# A minibinder against an Agaricomycetes poly [ADP-ribose] polymerase

Target sequence: MSRQQVKARVGDCAEQYLFHGTRRACHIGDDNNNLNPCNNPDCFFCSILKCSFSMAHVGAHEMFGKGIYTSSCSSKADGYVWNWHMHSHKHTMFLSNVVTGRVQPLYTPDQNRTAPDSGFDSTEGMTTANGGSVQYPETIVYREDAILPSVVVVYTRQQK

Starting minibinder: MSDAERLLRAIDALAEEGVSDEERARRLDAARDALEDIDPPKDRKALEEFEKRLKAYVKKLEEAGADPDYIQEVKRVLKVAEAMLEALKQ

Computed backbone of the complex, before any changes:
């Protein structure tokens, strides 16, 4: 079996592996008979697998504006994951390579933002422990070429 | 219990006062699961009522000055319900 994944090293550059949740509208990942990306335009998961990330699928007016949201915490990314018009007890998300560069800290919501301030490459929503407004850290990029899908995570949600 | 009944019970449980932040997060997860399981054409009435109650819940949270991060999580669920209902109008 050949290596299929880009291996990253912590601290090699301003890059990180961060979780990203999105909409899935097919059964990709549910078992070994469901490994091919679909062609449904409503399946953002498969669009990312085939064509990488696109600003066309980002939601408007999230807490830190129109960008691609990631987190070091998978439970935060899970909040963006939806099985759309299909039933499955399994869910999927990406662990993505994110070029964060110079990170702008954001302490309060800024829903109209479309880019980092001049001199920065990405933003980070700071946690309440660090004087910010989110429970879990979020990293936002505003350019589709700043993020690549790397690993598919298949999981089930558990009640506690 | 039907999927429709589970959906409406989930929003009622989410709106209960006096629950811990951890329990509230679990209930939001349950509401998301319930919403994923319905069939919008079949369960349209329940979906309409869910969206109505969830809108009221968001307004209540905003008026109470609740955690903005939590409010945004609830709004993401509301946007999905709204999209499902909008698709039915086509």
């Amino acid at each position: 079996m050949s290596r299929q994944q880009v291996k990253a090293r912590v601290g090699d550059c301003a890059e990180q592996y961060l979780f990203h949740g999105t909409r899935r509208a097919c059964h990709i990942g549910d078992d070994n008979n469901n490994l091919n990306p679909c062609n449904n335009p409503d399946c953002f998961f498969c669009s990312i697998l085939k064509c990488s990330f696109s600003m066309a699928h980002v939601g408007a007016h999230e807490m830190f504006g129109k960008g691609i949201y990631t987190s070091s915490c998978s439970s935060k990314a899970d909040g963006y994951v939806w099985n759309w018009h299909m039933h499955s007890h399994k869910h999927t998300m990406f662990l993505s390579n994110v070029v964060t560069g110079r990170v702008q800290p954001l302490y309060t919501p800024d829903q109209n933002r479309t880019a980092p301030d001049s001199g920065f490459d990405s933003t980070e929503g700071m946690t309440t422990a660090n004087g910010g407004s989110v429970q879990y850290p979020e990293t936002i990029v505003y350019r589709e070429d700043a993020i690549l899908p790397s690993v598919v995570v298949v999981y089930t949600r558990q009640q506690k | 219990m039907s999927d429709a009944e589970r959906l409406l019970r989930a929003i009622d449980a989410l709106a209960e006062e006096g629950v811990s932040d951890e329990e509230r997060a679990r209930r939001l997860d349950a509401a998301r699961d319930a919403l994923e399981d319905i069939d919008p054409p079949k369960d349209r009435k329940a979906l309409e009522e869910f969206e109505k109650r969830l809108k009221a819940y968001v307004k209540k949270l905003e008026e109470a000055g609740a955690d903005p991060d939590y409010i945004q999580e609830v709004k993401r669920v509301l946007k999905v319900a709204e999209a499902m209902l909008e698709a039915l109008k086509q």

All structures and binding outcomes described here came from computation, not from experiment.

## Around target Trp82 and Trp84

The first candidate combined Arg32Ser and Val77Ile. Binder Arg32, in helix 2, made a salt bridge and a backbone hydrogen bond with target Asp78. Both it and Val77, in helix 4, packed against target Trp82. The variant was predicted to bind far more weakly than the starting design, which remained the template. No reliable pose emerged. Serine was probably too short to replace the arginine, although isoleucine may also have crowded the tryptophan.

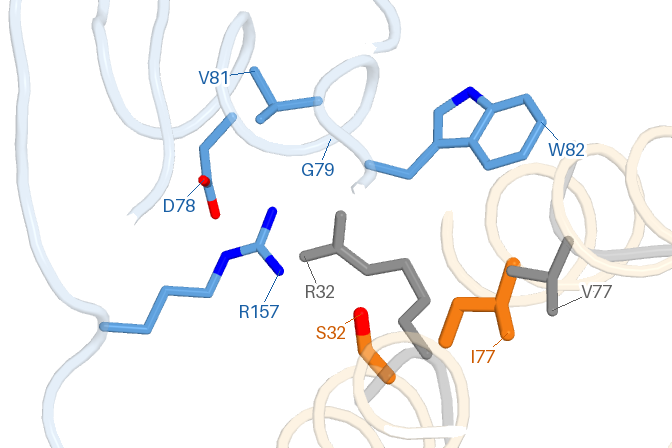
Arg32Ser and Val77Ile near target Asp78, Trp82 and Arg157, with old side chains gray, new ones orange and target residues blue. Only one of the repeated predictions is pictured each time, with dashes for its possible hydrogen bonds; the discussion ignores those that don't recur across predictions.

Lys79Arg and Ala83Glu altered helix 4, where Lys79 only grazed target Ala60 and Glu62, and Ala83 rested on target Trp84. Their predicted effect on binding was favorable, and this candidate became the template. Arg79 formed a salt bridge with target Glu62, while Glu83 formed one with target Arg23 and kept the Trp84 contact. Both long side chains reached an opposite charge, so either could have contributed.

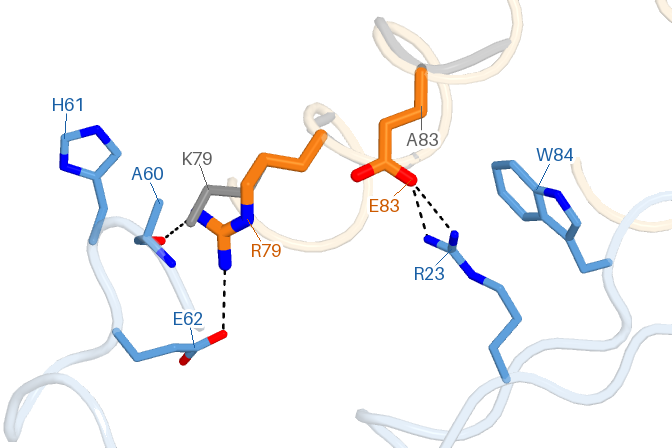
Lys79Arg and Ala83Glu with target Arg23, Glu62 and Trp84.

Leu35Ser and Met84Phe replaced binder residues that packed on target Trp82 and Trp84, respectively. With these introduced, binding was expected to weaken, and the template was retained. Ser35 hardly reached Trp82, whereas Phe84 touched both Trp84 and target His85. Lost hydrophobic cover on Trp82 plausibly outweighed the added contact, though the substitutions were not tested separately.

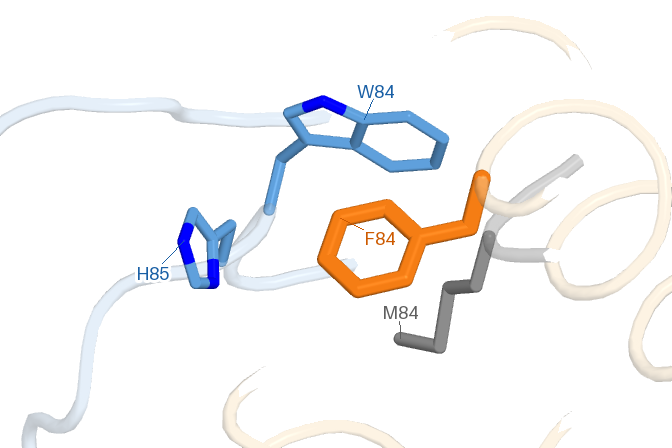
Met84Phe beside target Trp84 and His85.

Asp69Glu and Glu83Asp changed the lengths of two acidic side chains. Binder Asp69 paired with target Lys76, packed on Val134 and hydrogen-bonded to the Gln135 backbone, while binder Glu83 engaged target Arg23 and Trp84. The binding prediction was essentially no change, so the template stood. All these contacts survived, and Glu69 added packing on target Met63. Both positions apparently accepted either acid.

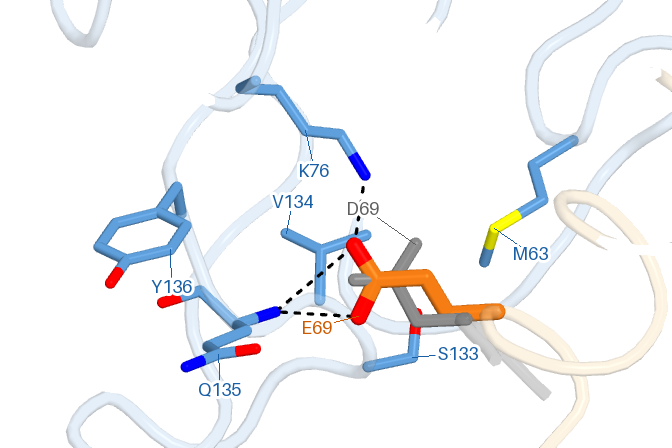
Asp69Glu among target Met63, Lys76, Val134 and Gln135.

The next candidate carried Pro40Ser and Val80Phe. Binder Pro40, in a loop, brushed target His85, and Val80 packed on both target tryptophans. Predicted affinity roughly matched that of the template, which was kept. Ser40 made no persistent contact, and Phe80 touched the same tryptophans as valine. Position 80 seemed to have room for a ring, without evident benefit.

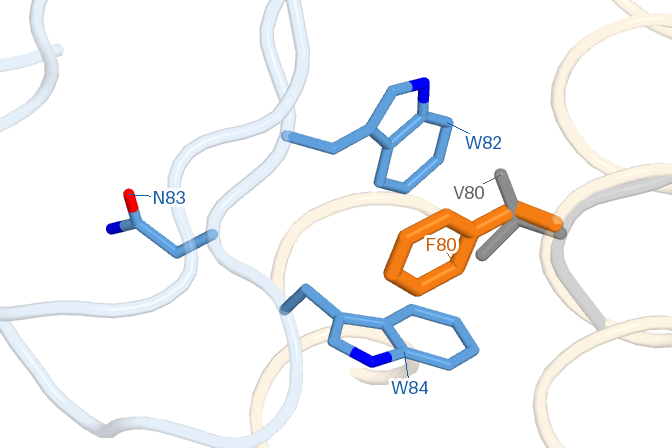
Val80Phe against target Trp82 and Trp84.

## Polar contacts of helices 2 and 4

Glu36Ala was paired with the reversion Arg79Lys. Binder Glu36 packed on target Trp82 and Asn83, hydrogen-bonded to the Asn83 backbone and His91, and made a salt bridge with Arg157. Binder Arg79 paired with target Glu62. The candidate was expected to bind far more weakly than the template and was discarded. It had no dependable pose. Since the starting design had docked with Lys79, removal of the Glu36 carboxylate was the likelier cause.

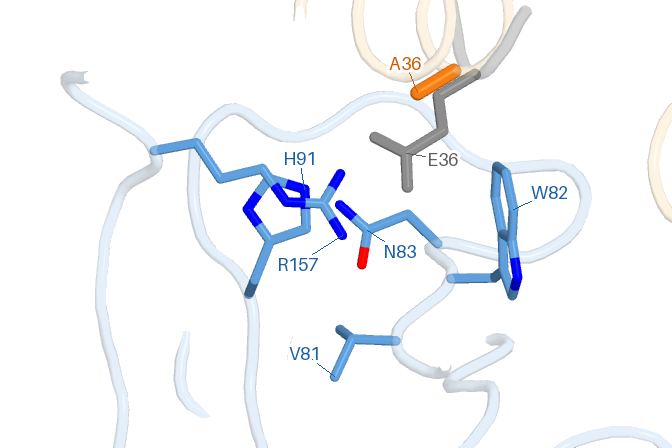
Glu36Ala near target Trp82, Asn83, His91 and Arg157.

Arg76Gln and Met84Gln followed. Binder Arg76 made a salt bridge with target Glu62 and both packed against and hydrogen-bonded to Tyr80, while binder Met84 lay on target Trp84. The computed effect was unfavorable, leaving the template unchanged. Both glutamines kept the packing, but Gln76 lost the salt bridge and hydrogen bond. That loss offered one explanation, and a more polar neighbor for Trp84 offered another.

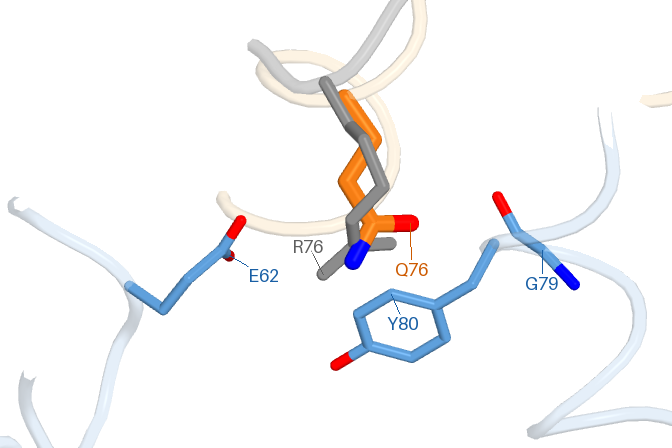
Arg76Gln beside target Glu62 and Tyr80.

Pro68Ser and Arg76Lys replaced a binder proline that skimmed target Met63 and the arginine linking target Glu62 and Tyr80. These substitutions were predicted to weaken binding and were not adopted. Ser68 remained peripheral. The new lysine kept both Tyr80 interactions but missed Glu62 and lay near the target's own Lys76, a like charge. Positive charge alone therefore seemed insufficient, perhaps because arginine's longer, broader end group was needed to reach the acid.

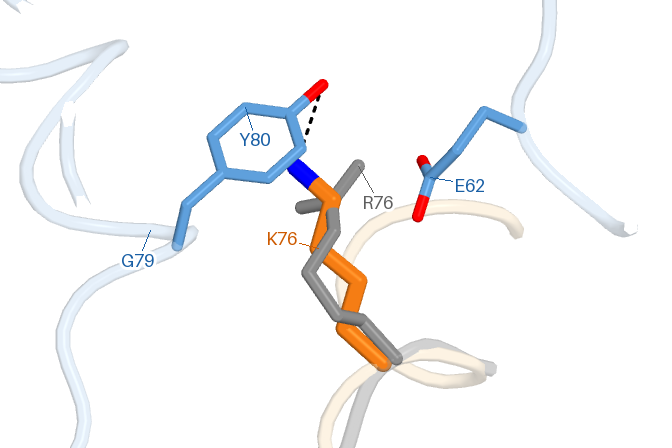
Arg76Lys with target Glu62 and Tyr80.

Gln72Glu was combined with Glu83Asn. Binder Gln72 hydrogen-bonded to the target His61 backbone and packed on Glu62, while binder Glu83 contacted target Arg23 and Trp84. The prediction was a large loss of binding, and the template stayed. The binder shifted: Glu72 met target Lys76 and Gln135, Asn83 moved onto target Trp82, and helix 2 lost contacts with target Trp82 and Arg157. Repulsion from target Glu62, loss of the Arg23 salt bridge, or both may have displaced it.

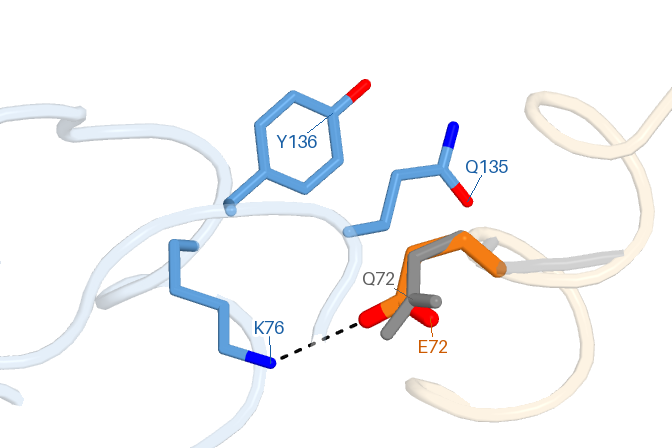
Gln72Glu near target Lys76 and Gln135, with the old binder superimposed on the new pose.

## The target's Arg157 and Met63 patches

Glu36Asp and Asp69Met altered the binder acids that paired with target Arg157 and Lys76, respectively. Modelled affinity fell far below that of the template, which was retained. Asp36 still reached target His91 and Arg157 but lost Trp82 and Asn83. Met69 packed on target Met63, Pro109, Ser133 and Val134, giving up the Lys76 salt bridge and Gln135 hydrogen bond. The extra packing apparently could not offset the losses at the two sites.

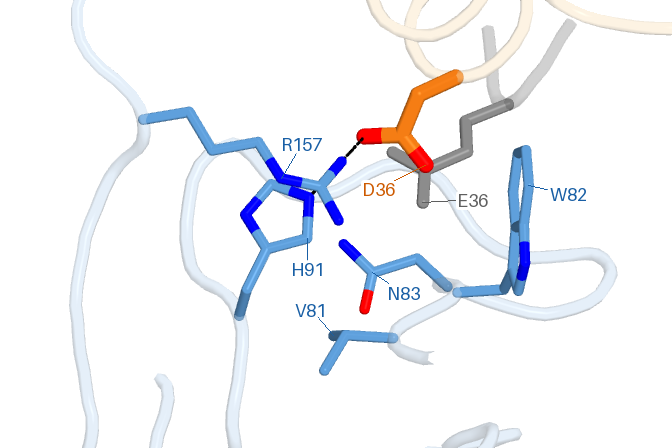
Glu36Asp among target Trp82, Asn83, His91 and Arg157.

Asp69Glu returned alongside Gln72Phe. Binder Asp69 contacted target Lys76, Val134 and Gln135, and Gln72 contacted target His61 and Glu62. This candidate was predicted to bind more strongly and became the template. Glu69 preserved the aspartate's interactions and added target Met63. Phe72 traded a hydrogen bond for packing across target His61, Glu62, Met63, Pro109 and Gln111. Because Asp69Glu had appeared in a neutral pair earlier, the broad ring was the likelier contributor, although it was never introduced alone.

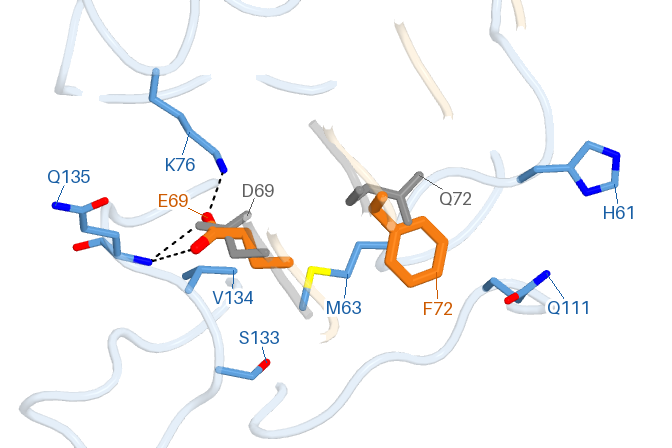
Asp69Glu and Gln72Phe with target His61, Met63, Lys76, Gln111 and Val134.

Glu36Asp was next paired with Phe72Leu, shrinking both the binder acid that spanned target Trp82, Asn83, His91 and Arg157 and the ring lying over target Met63 and its neighbors. The predicted effect was strongly unfavorable, and neither substitution was kept. Asp36 again held only His91 and Arg157, and Leu72 touched only target Met63 and Gln111. Each kept its general chemical character but seemed too small to cover its site.

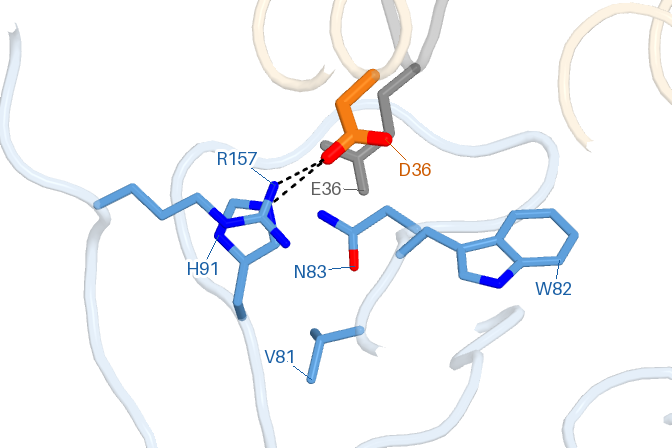
Glu36Asp beside target Trp82, Asn83, His91 and Arg157.

## The rim and center of the interface

Asp33Glu and Ala87Glu lay toward the edges, where binder Asp33 made a salt bridge with target Arg157 and Ala87 lightly touched target His85. Together they were expected to improve binding, and the candidate became the template. Glu33 left Arg157 and packed on target Lys160. Glu87 packed on target Trp84 and hydrogen-bonded to His85, but also approached the like charge of Asp42. Its new interactions may have helped, though these mixed changes did not fully explain the result.

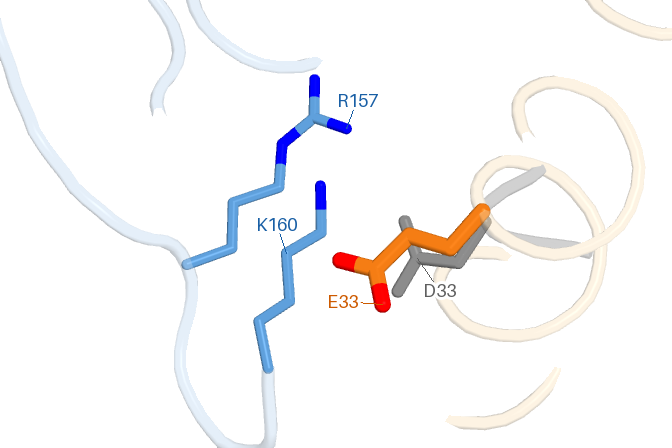
Asp33Glu near target Arg157 and Lys160.

Phe72Ile and Arg76Val placed branched aliphatic residues in helix 4. Binder Phe72 had covered target Glu62, Met63, Pro109 and Gln111, and Arg76 had engaged target Glu62 and Tyr80. The computed outcome was a large loss, so the template remained. Ile72 reached only Met63 and Gln111, while Val76 lost both partners and merely grazed target Trp82. Both were probably too short, and such β-branched residues also tend to suit helices less well.

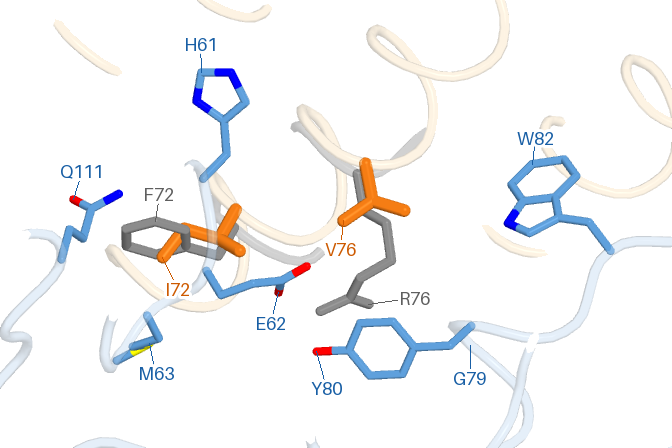
Phe72Ile and Arg76Val with target Glu62, Met63, Tyr80, Trp82 and Gln111.

Glu36Asp was also combined with Arg76Met, altering the binder's links to target Trp82, Asn83, His91 and Arg157 and to target Glu62 and Tyr80. Predicted affinity decreased sharply, and the template was kept. This time Asp36 held Trp82 and Asn83 but lost His91 and Arg157, suggesting that aspartate could serve either side of the site but not both. Met76 packed on Tyr80 without arginine's polar interactions.

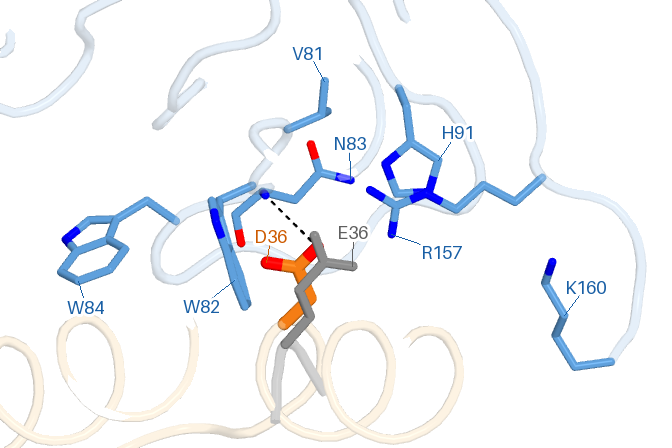
Glu36Asp with target Trp82, Asn83, His91 and Arg157.

## The final design

The best design overall carried Asp33Glu, Asp69Glu, Gln72Phe, Lys79Arg, Ala83Glu and Ala87Glu. It had a confidently modelled interface and was predicted to bind far better than the starting design.

Final sequence: MSDAERLLRAIDALAEEGVSDEERARRLDAAREALEDIDPPKDRKALEEFEKRLKAYVKKLEEAGADPEYIFEVKRVLRVAEEMLEELKQ

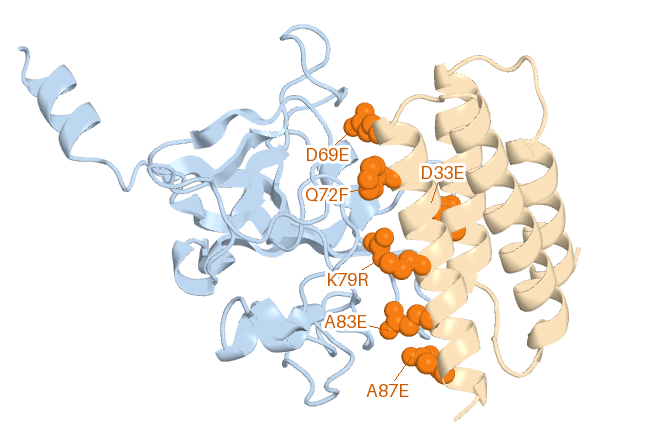
The final complex, with the target pale blue, the binder pale orange and side chains that differ from the start as orange spheres.

## What the predictions favored

On binder helix 2, the predictions favored glutamate at 36, long enough to span target Trp82, Asn83, His91 and Arg157. They also supported keeping Arg32 opposite target Asp78 and Leu35 against Trp82.

On helix 4, they favored a broad aromatic side chain at 72 over target Met63 and Pro109, and arginines at 76 and 79 facing target Glu62. Acids suited position 69, opposite target Lys76, and position 83, opposite target Arg23. Nonpolar residues at 77, 80 and 84 covered the target's tryptophans, while glutamates at 33 and 87 were favored together at the rim.

The changes to avoid, according to the predictions, were shortening residue 32, 35 or 36, replacing Arg76 even with lysine, putting an acid or a smaller aliphatic residue at 72, and neutralizing 69 or 83. Since every substitution was tested with a partner, these preferences remained inferences, best supported at 36, 72 and 76, where the patterns recurred.